Side-chain replacements in a minibinder against a biotin/lipoyl-containing protein

The target is a biotin/lipoyl-containing protein from Scopulibacillus.

Target sequence: MHIREIITKRWGEIEILTSPIFGTIEEVIVKGNSVKEFDPLFIIRNEQGALEKITAGLNGIIELLNVKKGDKVVPGTVLAHFKNVYFGK

Starting binder sequence: SEIVRAIRRAFNQHKELKLPAEFFEYQAKGAIEYLEKHPDMDPKDREAIENIIKEMLEVAKELKEQEQHQ

Co-folded model of the target and the binder:
């Protein structure tokens, strides 16, 4: 299973998690709103039918989920609004 | 169609978030790659995506010009 890096842009304290690929949301794995750096958050089925696991790449809090199972995604689709939390707190 | 709506959705999200020019260039590159991989797609969908790509690149150009004036 391939792990894809989610592109994150910080704007003040607000960040987003975006899809790196075309595909369809197969599963939203996120439970609750607290996220560890390497926690799998989404599974996206790519155009070839393969499943790709998406991680945030840093610790944080999901403030809003923007997708659900079955949603079509493209590179840049916002998957979630995400706030980085300083590690060790 | 579903792909056109998905591309438009992501573009609108980026505009609402006021993301920098590089994000719009990234989206345009992705949409161009989609057109290249699907040469036999519905002509109406192809035209719609081509128009969105133009819009994405126009936004990116405007943002770069703003950055140059800083």
């Amino acid at each position: 299973m391939h792990i894809r890096e989610i592109i994150t842009k910080r704007w003040g304290e607000i960040e987003i998690l975006t899809s790196p690929i075309f595909g369809t949301i197969e599963e939203v794995i996120v439970k609750g709103n607290s996220v560890k750096e390497f926690d799998p958050l989404f599974i996206i089925r790519n155009e070839q039918g393969a499943l790709e696991k998406i991680t945030a790449g840093l610790n944080g809090i999901i403030e809003l989920l923007n997708v659900k199972k079955g949603d079509k995604v493209v590179p840049g689709t916002v998957l979630a609004h995400f706030k980085n939390v300083y590690f060790g707190k | 169609s579903e792909i056109v709506r998905a591309i438009r959705r992501a573009f609108n999200q980026h505009k609402e978030l006021k993301l920098p020019a590089e994000f719009f260039e990234y989206q345009a590159k992705g949409a161009i790659e989609y057109l290249e991989k699907h040469p036999d797609m519905d002509p109406k969908d192809r035209e719609a995506i081509e128009n969105i790509i133009k819009e994405m690149l126009e936004v990116a150009k405007e943002l770069k010009e703003q950055e140059q004036h800083q």

Every structure and binding outcome here is a prediction drawn from a modelled interface, not a measurement.

1. The first round makes I3->P in the binder's first helix, and computed binding goes down sharply. I3 rests against target F22 and K72, whereas proline holds neither. The binder shifts, and its R9 and H14 lose their hydrogen bonds to the target backbone. Proline probably both removes a hydrophobic anchor and disturbs the helix. The starting sequence remains the working design.

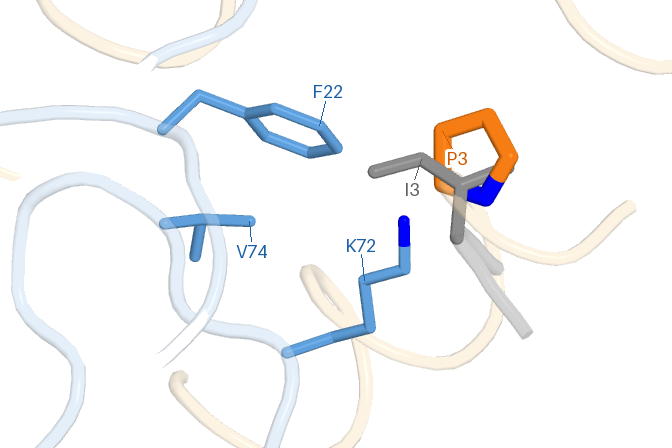
I3->P beside target F22, K72 and V74, with the old side chain in gray, the new one in orange and target residues in blue. Only one of the repeated predictions is pictured each time, with dashes for its possible hydrogen bonds; the description keeps to bonds found in a majority of the models.

2. M56->I, in the third helix, is predicted to bind worse. Neither side chain has a lasting contact with the target, yet binder F23 moves from target K9 to W11, and binder R9 loses its hydrogen bond to target N66. A branched residue may alter how the helices fit together and so affect the interface indirectly. Methionine stays.

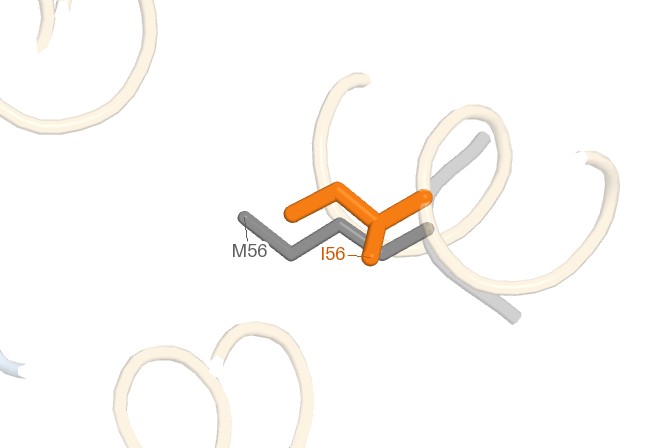
M56->I, with no target residue near enough to be drawn.

3. The replacement E16->K, in the first helix, is predicted to destabilize the complex and is dropped. Neither residue engages the target, and the only change in contacts is that binder F23 again trades target K9 for W11. The charge reversal may matter, but the contacts do not explain the result.

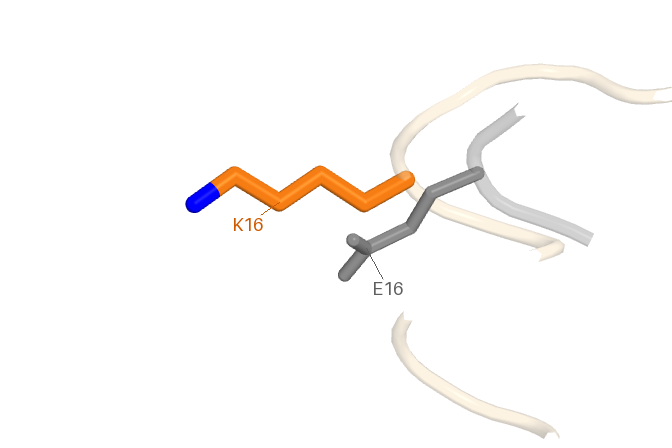
The site of E16->K, without any target residue in close range.

4. With I7->V in the first helix, computed binding goes down. Both side chains only graze target V74, and binder E2 loses its contact with target K72. Valine is one carbon smaller, so it may fill an already loose spot even less well. The working design is unchanged.

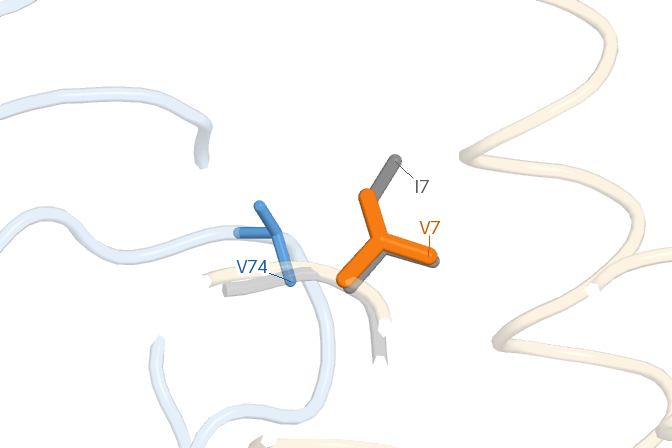
I7->V next to target V74.

5. This round combines K18->E and L19->M, in the loop after the first helix, with Y26->F and Y34->F in the second helix. The variant is predicted to bind worse. Binder M19 reaches target W11, I14 and I16, binder F26 exchanges target I7 for W11 and G76, and binder F34 adds target E47. Meanwhile binder I3 leaves target K72, and binder H14 stops resting on target G76. The added hydrophobic contact apparently fails to offset the losses, though no single replacement can be blamed. None is kept.

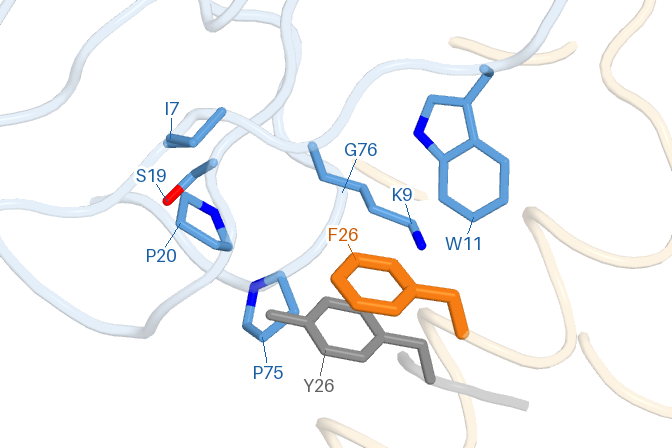
Y26->F among target residues including I7, K9, W11, P75 and G76.

6. G30->N, in the second helix, is predicted to bind better. Glycine only brushes target F22, while asparagine lies against target P75. A side chain here plausibly fills a gap, and removing glycine may also steady the helix. The gain comes even though binder I3 and A10 lose contact with target K72 and T77, respectively. N30 enters the working design.

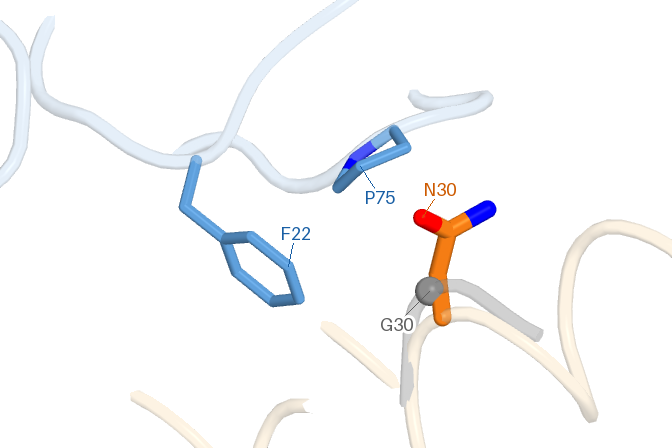
G30->N with target F22 and P75.

7. H14->Q, in the first helix, is predicted to destabilize the complex greatly. Glutamine preserves the hydrogen bond to the backbone of target G76 but loses the close fit that histidine has against that residue. Because glycine leaves its backbone exposed, a flat ring may cover it better than a flexible amide does. Histidine is retained.

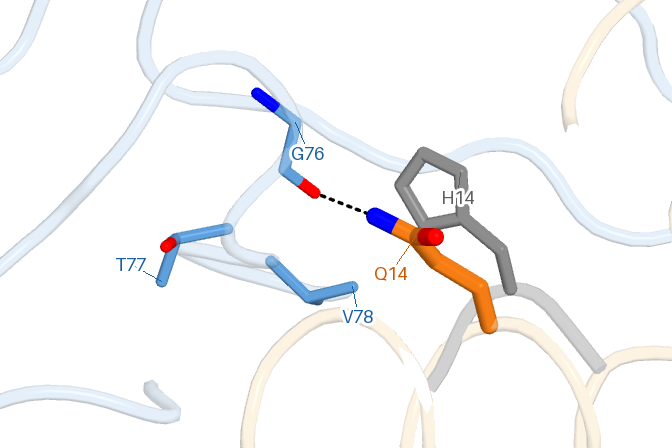
H14->Q alongside target G76, T77 and V78.

8. When I7->F, F23->Y, Q27->L and H38->R are made together, computed binding goes up. Binder F7 spans target F22 and V74, where isoleucine scarcely reached V74. In the second helix, Y23 firms up a marginal contact with target K9, and L27 settles on target G76. In the following loop, R38 turns a hydrogen bond with target E47 into a salt bridge. Binder P20 also gains contact with target W11. Fuller packing and charge pairing may both contribute, but their shares cannot be separated. All four replacements are carried forward.

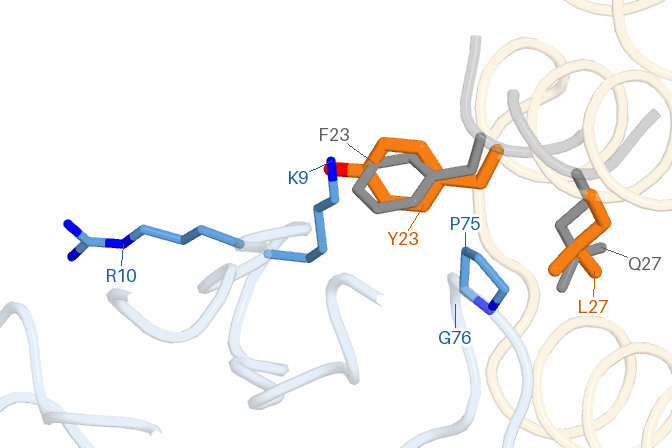
F23->Y and Q27->L facing target K9, R10, P75 and G76.

9. The variant carrying Q13->M, H14->L, K18->I and Y26->H is predicted to bind much worse. Binder M13 still touches target V78, but its side chain cannot make glutamine's hydrogen bond to that backbone. Binder L14 only skims target G76, the backbone at binder position 18 loses its hydrogen bond to target W11, and binder H26 gives up tyrosine's hold on target P75. Any of these losses could contribute, and the set is discarded.

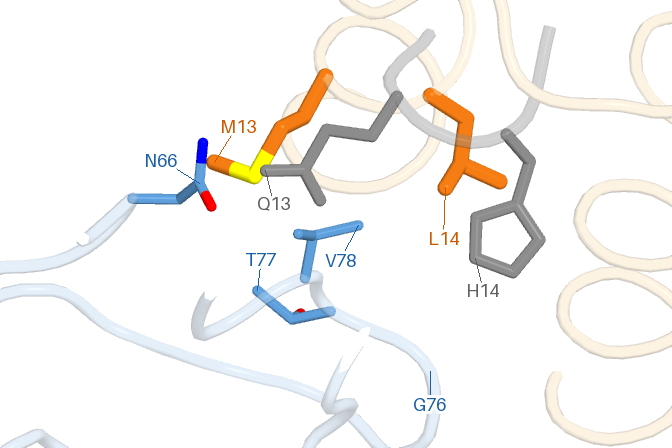
Q13->M and H14->L near target N66, G76, T77 and V78.

10. E65->Q, in the third helix, leaves computed binding about the same. Neither residue makes a persistent contact with the target, so this charge seems to matter little. Binder L19 picks up target I14 without evident benefit, and the working design keeps E65.

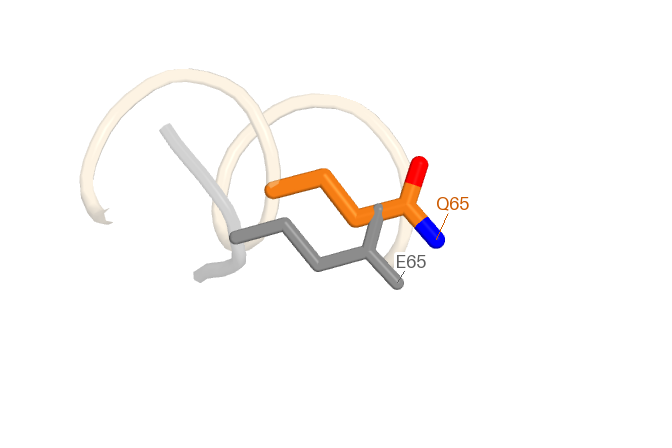
E65->Q, too far from the target for any of its residues to appear.

11. Two loop replacements, K18->G and D42->S, are together predicted to stabilize the complex. Binder position 18 loses its backbone hydrogen bond to target W11, while neighbouring L19 gains contact with target I14. Binder position 42 has no stable target contact before or after. Glycine may let the loop settle more comfortably, but the same L19 contact brought no gain in round 10, so the cause is uncertain. Both replacements join the working design.

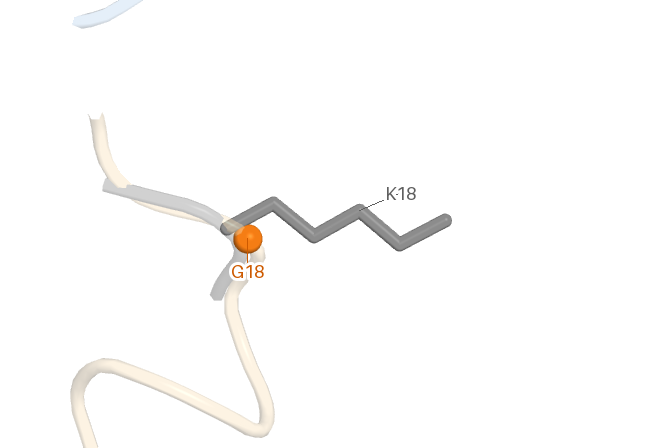
K18->G, with no target residue close enough to show.

12. Computed binding goes down with I3->F, P20->L, Y26->N and N30->M. Binder F3 extends from target F22 to G23, K72, V73 and V74, and binder M30 stays on target P75. However, binder L20 loses target W11, and binder N26 loses target K9 and P75. Binder Y23 also gives up a hydrogen bond that it makes to the backbone of target R10 in the working design. Losses across the loop and second helix seem to outweigh the broader contact at position 3, and nothing is carried forward.

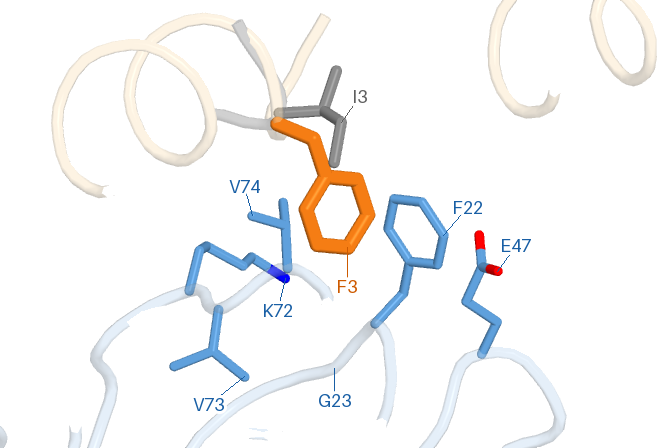
I3->F amid target F22, G23, E47, K72, V73 and V74.

13. Made alone, the loop replacement P20->K is predicted to bind worse. Proline lies against target W11 and lysine does not. Binder L19 also lets go of target W11 and I14, and binder Y23 loses its hydrogen bond to target R10. Since leucine lost the W11 contact too, proline's rigid ring probably offers a shape that hydrophobicity alone cannot supply. P20 stays.

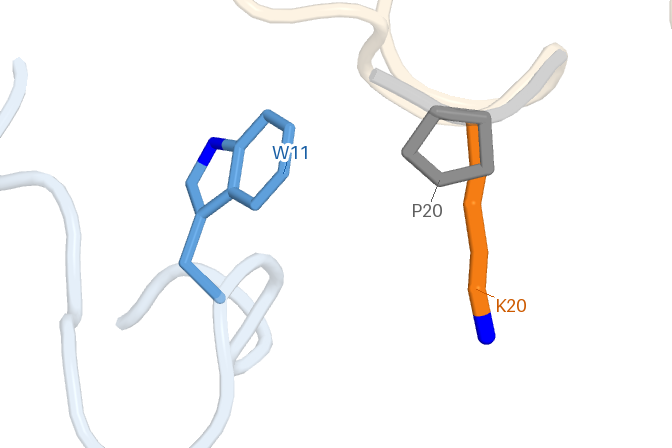
P20->K beside target W11.

14. Pairing F7->V with Y23->F is predicted to destabilize the complex severely. Binder V7 loses target F22 and hardly reaches V74, in line with round 4. Lacking the hydroxyl, binder F23 cannot bond to the backbone of target R10, and it moves from target K9 to W11 and G76. Both changes are plausible costs, although this round cannot apportion them. Neither is adopted.

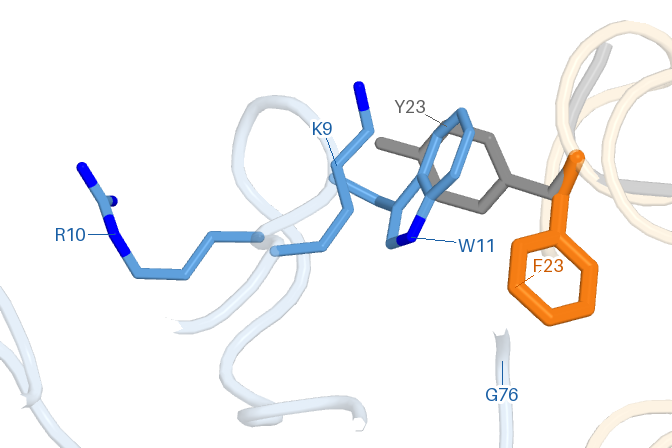
Y23->F with target K9, R10, W11 and G76.

15. With F7->Y, R9->K, Q13->P and R38->N, computed binding goes down steeply. Binder Y7 preserves the contacts with target F22 and V74. Binder K9 keeps the salt bridge to target D71 but lacks arginine's additional hydrogen bond to the backbone of target N66. Binder P13 loses the hydrogen bond to target V78 and may kink the first helix, while binder N38 forfeits the salt bridge to target E47. The combined loss of polar anchors is a likely cause, and the working design stands.

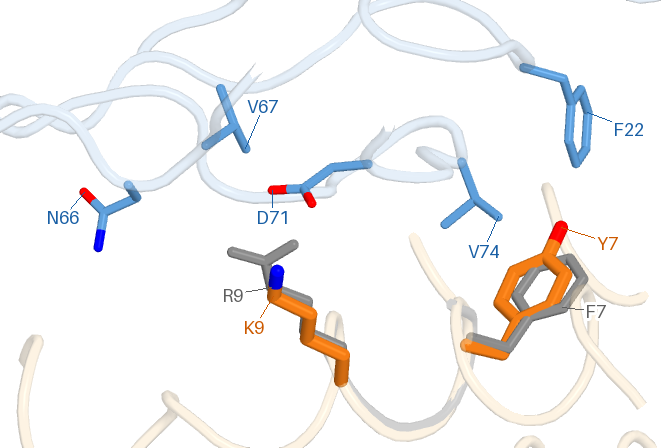
R9->K and F7->Y near target F22, N66, V67, D71 and V74.

16. A6->E, in the first helix, is predicted to bind much worse. Glutamate touches target K72 as alanine does, but forms no salt bridge with it, and binder R9 loses its salt bridge to target D71. The new carboxylate may compete for R9, repel D71 or crowd a tight site. Alanine is kept.

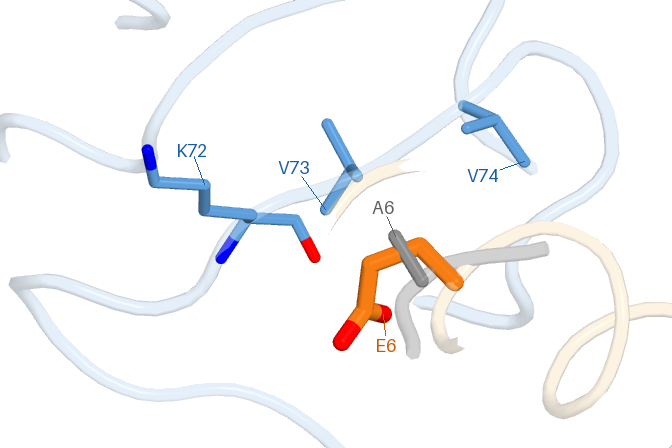
A6->E against target K72, V73 and V74.

17. After Y34->W in the second helix, predicted binding is essentially unchanged. Tryptophan keeps the contact with target F22 and adds both packing and a hydrogen bond with target E47. Binder I3, however, moves from target F22 to K72, so gains and losses may cancel. The working design retains Y34.

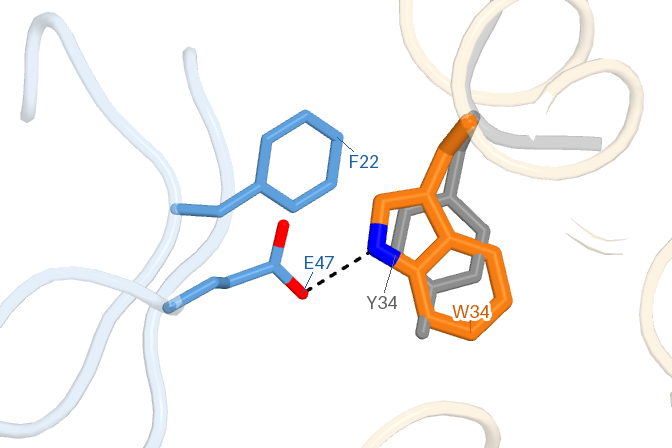
Y34->W next to target F22 and E47.

The best design overall is the one reached in round 11, which carries I7->F, K18->G, F23->Y, Q27->L, G30->N, H38->R and D42->S. It is predicted to bind much better than the starting design, and its interface is modelled with confidence.

Final binder sequence: SEIVRAFRRAFNQHKELGLPAEYFEYLAKNAIEYLEKRPDMSPKDREAIENIIKEMLEVAKELKEQEQHQ

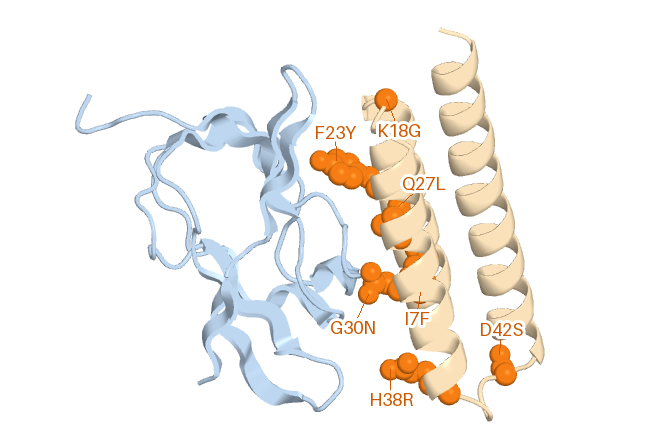
The whole final complex, with the target in pale blue, the binder in pale orange and the side chains that differ from the start as orange spheres.

Against this target, the predictions favor close packing on three patches. Target F22 and V74 are covered by binder I3, a large ring at position 7 and either tyrosine or tryptophan at position 34. Target P75 and G76 are met by binder Y26, L27 and N30, the last being the only gain traced to a single replacement. Target W11, I14 and I16 take the nonpolar side chains of binder L17, L19 and P20.

Around these patches, the favored design places polar groups against the target's charges and exposed backbone. Binder R9 and R38 pair with target D71 and E47, while binder R9, Q13 and Y23 bond to the backbone of target N66, V78 and R10, respectively. The predictions also favor a small residue at binder position 6 over glutamate, and histidine at position 14 over glutamine, although H14 has no steady contact in the final model.

They argue against proline in the first helix, shrinking binder position 7, replacing binder P20, and combinations that strip away polar anchors or Y26. Positions outside the interface also need care, as E16->K and M56->I show, and extra contacts in one place need not improve computed binding when established ones are lost elsewhere.